Redesigning an antibody Fv against acyl carrier protein 3

The target was acyl carrier protein 3 from Ralstonia nicotianae: MSNPTVLDQIRHIIAQALDKPVETIHAEQSFRRDLGADSLDSVEIVMAIEDQFAVEFDEDSTAAVDTVQDLVTYIEAALASRGAQTA

The starting Fv, numbered sequentially along each chain: VH: QVQLVQSGGGLVQPGGSLRVSCAASGFTFTNYAMDWVRQAPGKGFEWVGRSNNFIKNFTTEYAASVRGRFTISRHTSEDLLYLELNTVKTEDTAVYFCAREGWSSPIPFLSTYYLDIWGQGTMVTVSS VL: DIQMTQSPSSVSASVGDRVIITCRASQGIDDELAWYQQKPGRAPRLLIYDASKLQSGVPSRFSGRGSGTEFTLTINSLQPEDFATYYCQQNDESYATFGGGTKVEIK

Predicted complex (target, then binder):
């Protein structure tokens, strides 16, 4: 049995924050243009991700996050960096 | 202490090639999209293109006027941004600026870009 | 592509004057507009982002207003260092489109 991917976990967080079915959340979607997220949605999603993955968002790094895939890539990089340091 | 310092440029004949460079310091270079914008003598600005940040794997985008002739690239370990001008035309004569895409606000995912830090400009003259 | 139209193309003004520069977008861009100042032979300087937010280090005599398709930059009490060319730039799309510029000259 495979563990849920970072993408799957992020899709569930987004679906809950936006009150949308998880199957409508796709990697290529833009938060602003496609998902229609507002500033409150973004804060809720950030908080949920920080709790879920035990990471802290860096303002510089979030500057270019536009799509769900961008966010997945950022989190995967953060988790990979943490694992390399601690083994 | 955030700055962009440009080099290269100069005189080139039509059909020729040259490269302009932009050295970044004082910020995490790979975290920012970087733009090239040009200004013909006595004219306004024309966006030339962009190198996206590491999240988008430094993919590039170009204005139609230069697509296929210009190439944007990075040397990420040295914090250098390049613009290679190939098959140049007299209408490419301009001051070329590199610029960093800054943030509209700390609200993630919804930020828009604006050019918050600019290099000093590099003159490229295409003379027939 | 979104086209940006600035007016006036130039204005002659005296120190202490109130100067208003207008920028119009060919389609709605919400508040995703920046203003830049450029002095001759120099790189541009960001003044205003998101239509109305003042960049750090920019004097409070500069202000921006607008949303949608119509935007203004106001200099409330023109100073000698404010004689320059001003450009608007839309940032609603993944590319930058600039207005044609407004030159502010001493009267």
């Amino acid at each position: 049995m495979s563990n849920p991917t970072v993408l799957d976990q992020i899709r569930h967080i987004i679906a809950q924050a936006l009150d949308k079915p998880v199957e409508t959340i796709h990697a290529e979607q833009s938060f602003r243009r496609d998902l229609g997220a507002d500033s409150l949605d973004s804060v809720e999603i950030v908080m949920a991700i920080e709790d879920q993955f035990a990471v802290e968002f860096d303002e510089d790094s979030t500057a270019a996050v536009d799509t769900v895939q961008d966010l997945v890539t950022y989190i995967e990089a953060a988790l990979a960096s943490r694992g390399a340091q601690t083994a | 202490q955030v700055q962009l310092v440009q080099s290269g440029g100069g005189l080139v004949q039509p059909g020729g090639s040259l490269r302009v460079s932009c050295a970044a310091s004082g910020f995490t270079f790979t975290n920012y999209a970087m733009d090239w914008v040009r200004q013909a003598p006595g004219k306004g600005f024309e966006w030339v293109g962009r190198s996206n940040n590491f999240i988008k794997n430094f993919t590039t985008e170009y204005a139609a006027s230069v697509r296929g002739r210009f190439t944007i690239s990075r040397h990420t370990s040295e914090d250098l941004l390049y613009l290679e001008l190939n098959t140049v035309k007299t209408e490419d004569t301009a001051v070329y600026f590199c610029a960093r895409e800054g943030w509209s606000s700390p609200i993630p995912f919804l930020s828009t870009y604006y050019l918050d830090i600019w290099g000093q400009g590099t003159m490229v003259t295409v003379s027939s | 592509d979104i086209q940006m139209t600035q007016s006036p193309s130039s204005v002659s003004a005296s120190v202490g004057d109130r100067v208003i520069i207008t920028c119009r977008a060919s389609q709605g861009i919400d508040d995703e507009l920046a203003w830049y100042q450029q002095k001759p032979g120099r790189a541009p300087r960001l003044l205003i982002y998101d239509a109305s937010k003042l960049q750090s280090g920019v004097p409070s005599r500069f202000s921006g207003r607008g949303s949608g398709t119509e935007f203004t930059l106001t200099i409330n009490s023109l100073q000698p260092e404010d004689f320059a060319t001003y450009y608007c730039q839309q940032n609603d799309e993944s590319y930058a489109t600039f207005g044609g510029g407004t030159k502010v000259e001493i009267k």

All structures and binding effects described here were predicted by computation, not measured.

The first mutant had leucine in place of VH Ile55, isoleucine in place of VH Pro106 and tyrosine in place of VH Phe109. Ile55 had rested on the target's Asp70 and Tyr74, Pro106 on Glu59, and Phe109 in a largely hydrophobic pocket including Phe31, Ile45, Val46 and Leu71. The modelled interaction got weaker, with no reliable pose. A tyrosine hydroxyl may have been costly to bury there.

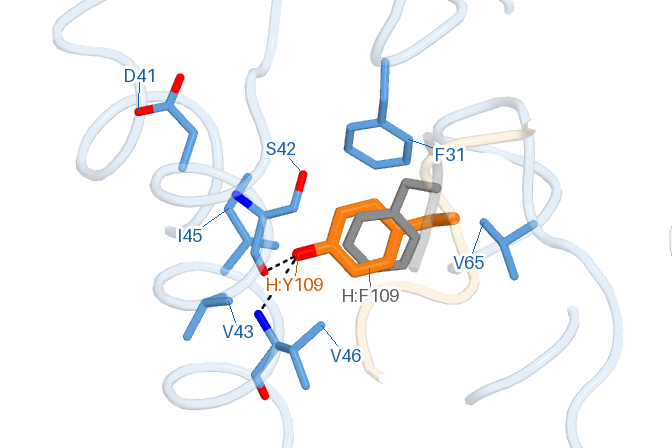
Tyrosine (orange) in place of VH Phe109 (gray), with target residues in blue, including Phe31, Ile45 and Val46. Dashes in these pictures mark polar contacts in a single prediction; a bond that most other predictions lack is treated as absent in the text.

Next came histidine in place of VH Asn31, tyrosine in place of VH Asn53 and valine in place of VH Ile107. The originals had touched the target's Asp60, Ala64 (faintly) and Ser39, respectively. This weakened the modelled interaction. The Fv could not be placed with confidence, leaving the cause unclear.

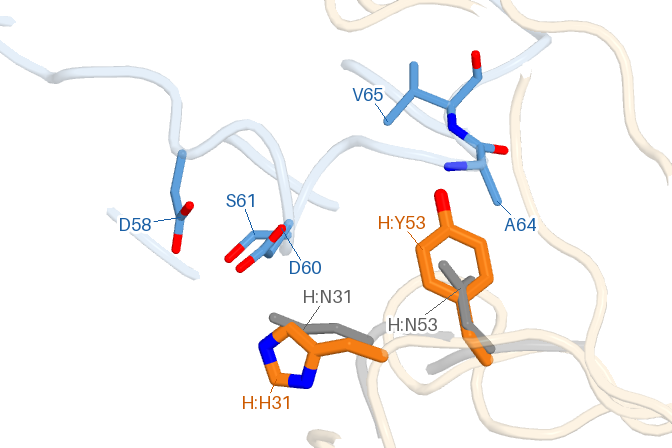
Tyrosine in place of VH Asn53 and histidine in place of VH Asn31, near target Asp60 and Ala64.

Tryptophan in place of VH Tyr32 was paired with isoleucine in place of VH Leu110. The tyrosine had hydrogen-bonded to target Asp60, while the leucine lay against target Phe31, Arg32, Ala37, Asp38 and Ser42. The modelled interaction came out weaker, and the pose uncertain. Losing the hydroxyl, or moving the aliphatic branch nearer the backbone, could have spoiled the fit.

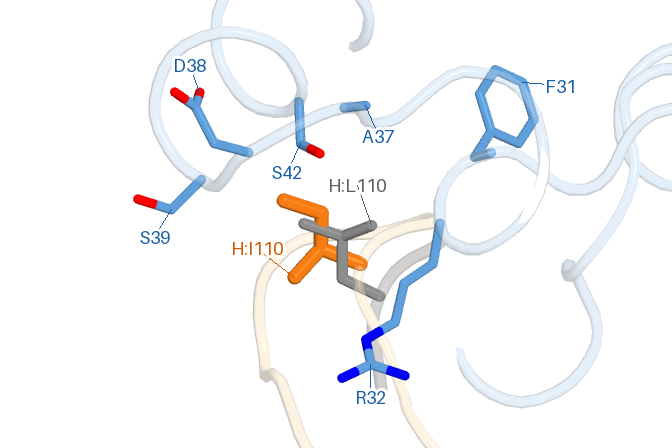
Isoleucine in place of VH Leu110, beside target Phe31, Arg32 and Ala37.

Another mutant carried glycine in place of VH Lys56, and serine in place of both VH Pro108 and VL Asp92. On the target, Lys56 had formed a salt bridge with Asp70, Pro108 had met Val46 and Thr62 while its backbone hydrogen-bonded to Ser42, and Asp92 had grazed Arg32. A weaker modelled interaction followed, without a dependable pose. Glycine cannot form that salt bridge, and serine probably loosened CDR-H3.

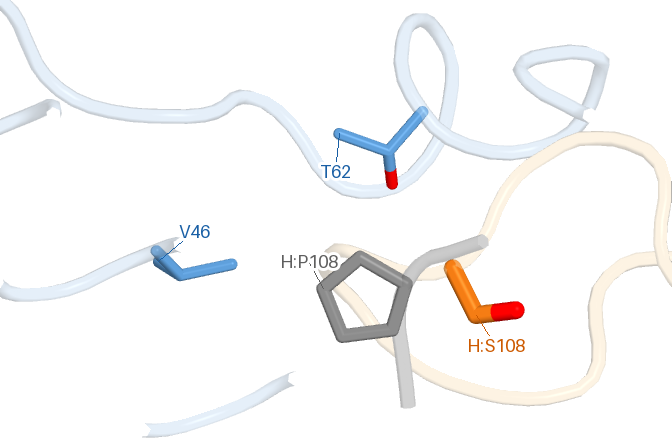
Serine in place of VH Pro108, overlaid on the earlier pose near target Val46 and Thr62.

Three CDR-H3 changes came together: tyrosine in place of VH Pro106, leucine in place of VH Phe109 and threonine in place of VH Ser111. The old residues had touched the target's Glu59, its hydrophobic pocket and, lightly, Ala63. The modelled interaction became much stronger, making this the current lead. Tyr106 packed against target Glu59 and Ala63 and hydrogen-bonded to Thr62. Leu109 kept the pocket's Phe31, Ile45, Val46 and Leu71, and Thr111 still only brushed Ala63. Elsewhere, VH Trp103 gained a hydrogen bond to target Glu59, and VH Asn31 one to the Asp60 backbone. A smaller pocket residue and a larger, polar-tipped neighbour may together have seated the loop better.

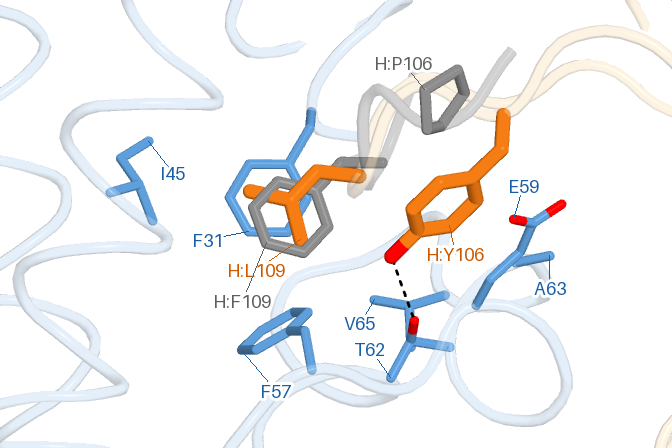
Leucine in place of VH Phe109 and tyrosine in place of VH Pro106, with target Phe31, Ile45, Glu59 and Thr62.

On that lead, phenylalanine in place of VH Leu110 joined proline in place of VH Tyr113 and aspartate in place of VL Glu32. Leu110 had covered the target patch around Phe31, Tyr113 had packed on Ala63 and Ala64 and hydrogen-bonded to their backbone, and Glu32 had paired with target Arg32. The modelled interaction weakened sharply, and no convincing pose emerged. Crowding at 110, a lost aromatic ring and a shorter acid were all plausible causes.

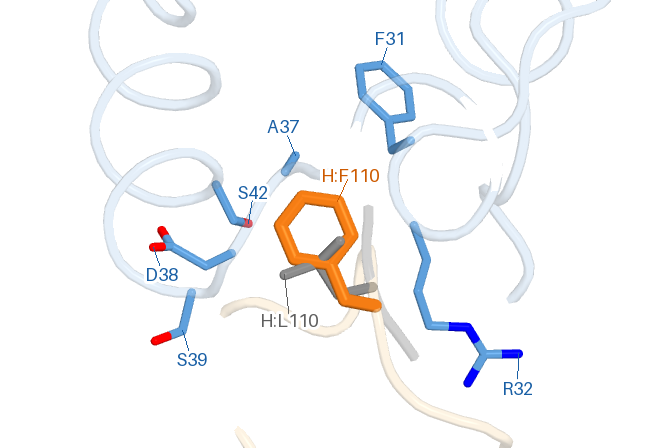
Phenylalanine in place of VH Leu110, beside target Phe31, Arg32 and Asp38.

Serine in place of VH Asn31, leucine in place of VH Tyr106 and valine in place of VH Tyr113 were then combined. The originals had hydrogen-bonded to the target at Asp60, at Thr62, and at Ala63 and Ala64, respectively. The result was a far weaker modelled interaction with no trustworthy pose. Small aliphatic groups probably could not replace the two tyrosines' flat faces and hydroxyls.

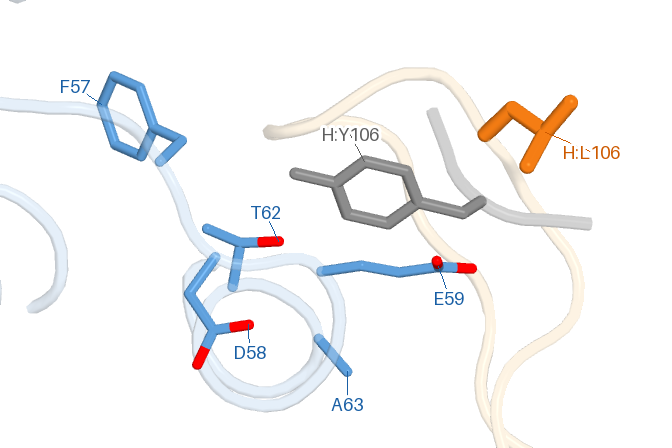
Leucine in place of VH Tyr106, near target Glu59, Thr62 and Ala63.

The next mutant put phenylalanine in place of VH Tyr113, which lay on the target's two alanines, and tryptophan in place of VL Asp92, which only skimmed target Arg32 and Arg33. The modelled interaction got stronger, and this became the current lead. Phe113 gave up the hydrogen bonds but kept the packing, suggesting that the ring mattered more than the hydroxyl. Trp92 lay against Arg33 and made backbone hydrogen bonds with both arginines. Indoles pack well on arginine, though the two changes were never separated.

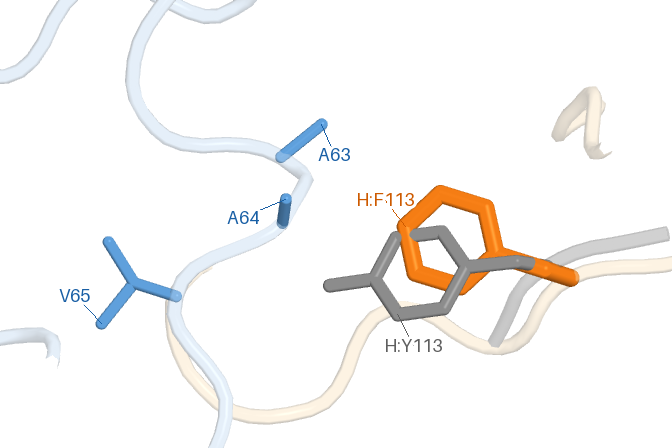
Phenylalanine in place of VH Tyr113, beside target Ala63, Ala64 and Val65.

Tyrosine in place of VH Trp103 came with threonine in place of VL Asn91. The tryptophan had packed on target Glu59 and Ala63 and hydrogen-bonded to Glu59, whereas the asparagine had just reached target Arg32. The modelled interaction was much weaker. Tyr103 sat on Ala63 and Ala64 without the Glu59 bond, VH Phe113 lost both alanines, and Thr91 remained marginal. That reshuffling may have been the cost.

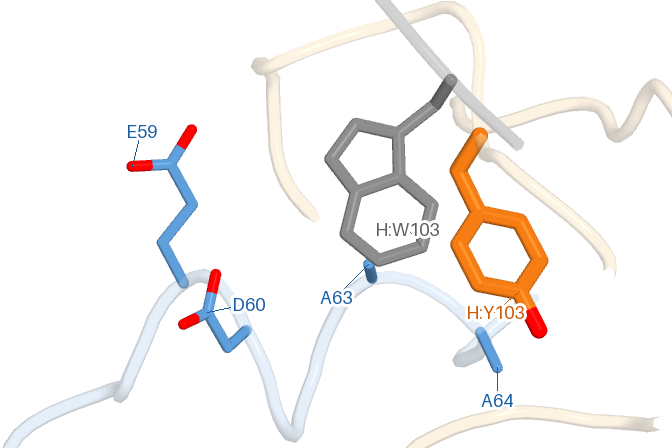
Tyrosine in place of VH Trp103, with target Glu59, Ala63 and Ala64.

The same two changes were tried alongside threonine in place of VH Ile107, which had been loosely touching target Ser39 and Ser42. Again the modelled interaction weakened greatly. Thr107 stayed peripheral, VL Thr91 had no lasting contact, and the pose shifted. VH Tyr103 packed on target Glu59, Thr62 and Ala63, while VH Tyr106 lost its hold on Glu59 and Thr62, which new contacts at target Val65 apparently did not repay.

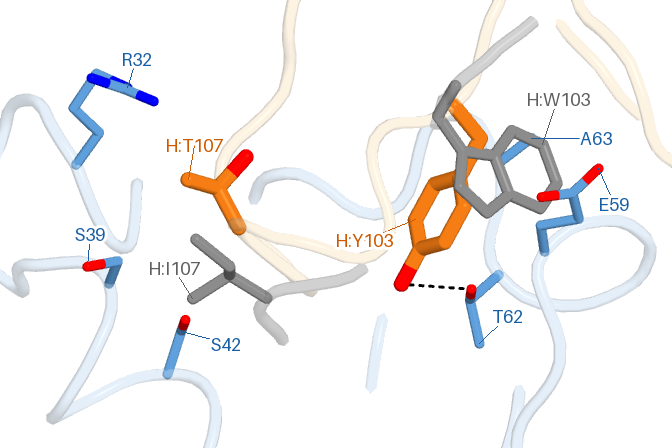
Tyrosine in place of VH Trp103 and threonine in place of VH Ile107, with the old binder overlaid on the new pose near target Ser39, Glu59 and Thr62.

Another combination had lysine in place of VH Tyr106, isoleucine in place of VH Leu110 and glutamine in place of VH Thr112. Tyr106 had bonded to target Thr62, and the other two had both packed on target Arg32. This left the modelled interaction far weaker and the pose unresolved. A flexible lysine, even near target Glu59, was probably a poor substitute for the ring, and isoleucine may again have fitted badly.

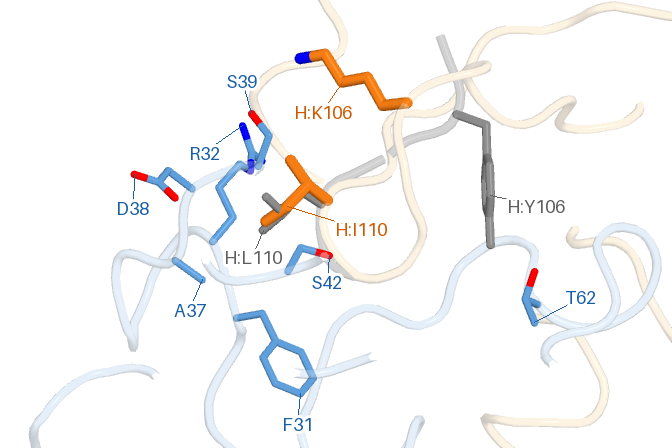
Isoleucine in place of VH Leu110 and lysine in place of VH Tyr106, with target Phe31, Arg32 and Thr62.

Asparagine in place of VH Pro108, isoleucine in place of VH Phe113 and glutamine in place of VL Trp92 followed. These positions had engaged the target's Ser42 and Val46, its paired alanines and its paired arginines, respectively. A much weaker modelled interaction resulted, with no credible pose. Removing three rings at once presumably sacrificed both packing and rigidity.

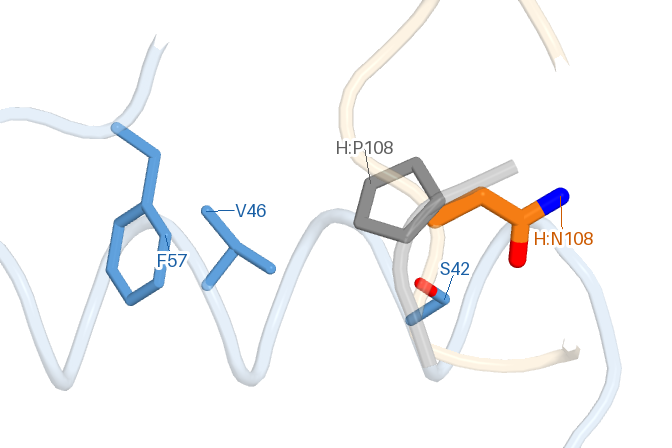
Asparagine in place of VH Pro108, near target Ser42, Val46 and Phe57.

Serine in place of VH Trp103 was tested with leucine in place of VL Trp92 and threonine in place of VL Ser94. Trp103 had held target Glu59 and Ala63, Trp92 had engaged both arginines, and Ser94 had grazed Arg33. The modelled interaction weakened substantially. Ser103 scarcely reached Glu59, neither VL replacement kept a contact, and the Fv shifted, gaining bonds from VH Thr28 to target Asp60 but losing the one from VH Tyr106 to Thr62. The two tryptophans had likely helped fix its orientation.

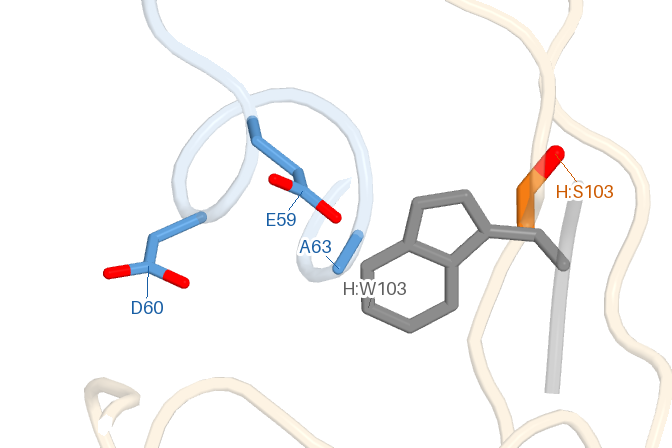
Serine in place of VH Trp103, near target Glu59, Asp60 and Ala63.

Then came glutamate in place of VH Ala33, tyrosine in place of VH Trp103 and threonine in place of VH Ser104. Of the originals, only Trp103 had steadily touched the target, at Glu59 and Ala63. The modelled interaction grew stronger, and the mutant took over as the current lead. Here Tyr103 kept that packing and the Glu59 hydrogen bond. Glu33 reached target Ala64, VH Lys56 gained a hydrogen bond to that alanine's backbone, and Thr104 made no steady contact. Tyrosine was thus workable at 103, so its earlier setbacks may have reflected the accompanying VL Thr91 or the absence of these new neighbours.

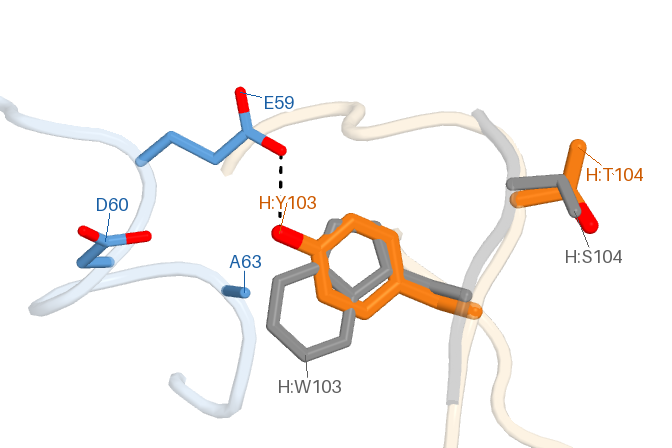
Tyrosine in place of VH Trp103 and threonine in place of VH Ser104, near target Glu59, Asp60 and Ala63.

A further mutant had isoleucine in place of VH Asn31, and threonine in place of both VH Ile107 and VL Asn91. The asparagines had brushed target Asp60 and Arg32, respectively, and Ile107 had no persistent contact. The modelled interaction got far weaker. Ile31 packed on Asp60, Thr107 met target Ser39, and Thr91 had no stable contact. VH Tyr103 switched its hydrogen bond from target Glu59 to Asp60, and VH Lys56 lost its bond to Ala64. Every mutant with VL Thr91 fared badly, hinting that Asn91 supported the loops, although that change was never tested alone.

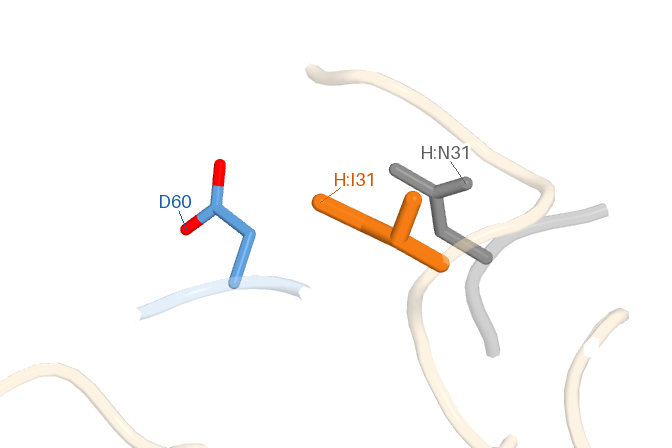
Isoleucine in place of VH Asn31, beside target Asp60.

The best design overall combined VH Glu33, Tyr103, Thr104, Tyr106, Leu109, Thr111 and Phe113 with VL Trp92. Its modelled interaction was much stronger than the starting one, and its interface was confidently predicted.

Its sequence was: VH: QVQLVQSGGGLVQPGGSLRVSCAASGFTFTNYEMDWVRQAPGKGFEWVGRSNNFIKNFTTEYAASVRGRFTISRHTSEDLLYLELNTVKTEDTAVYFCAREGYTSYIPLLTTFYLDIWGQGTMVTVSS VL: DIQMTQSPSSVSASVGDRVIITCRASQGIDDELAWYQQKPGRAPRLLIYDASKLQSGVPSRFSGRGSGTEFTLTINSLQPEDFATYYCQQNWESYATFGGGTKVEIK

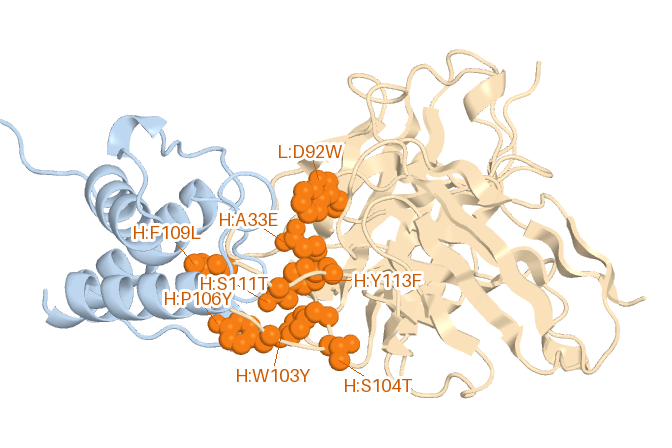
The whole final complex, with the target pale blue, the binder pale orange and side chains differing from the start as orange spheres.

The predictions favored an interface built around CDR-H3, though the changes came in groups and individual preferences remain inferences. They favored leucine at VH 109 for the target's Phe31, Ile45, Val46 and Leu71 pocket, flanked by VH Pro108 against Val46 and VH Leu110 against Phe31 and Arg32. The target stretch from Glu59 to Ala64 suited aromatics: a hydrogen-bond donor at VH 103 for Glu59, tyrosine at VH 106 for Thr62, and phenylalanine at VH 113 over the alanines. Around the rim, the best design matched VH Lys56 with target Asp70, and VL Glu32, Trp92 and Glu93 with target Arg32 and Arg33. The predictions argued against stripping out those aromatic rings, putting a hydroxyl in the pocket, replacing VH Pro108 or Leu110, and placing threonine at VL 91.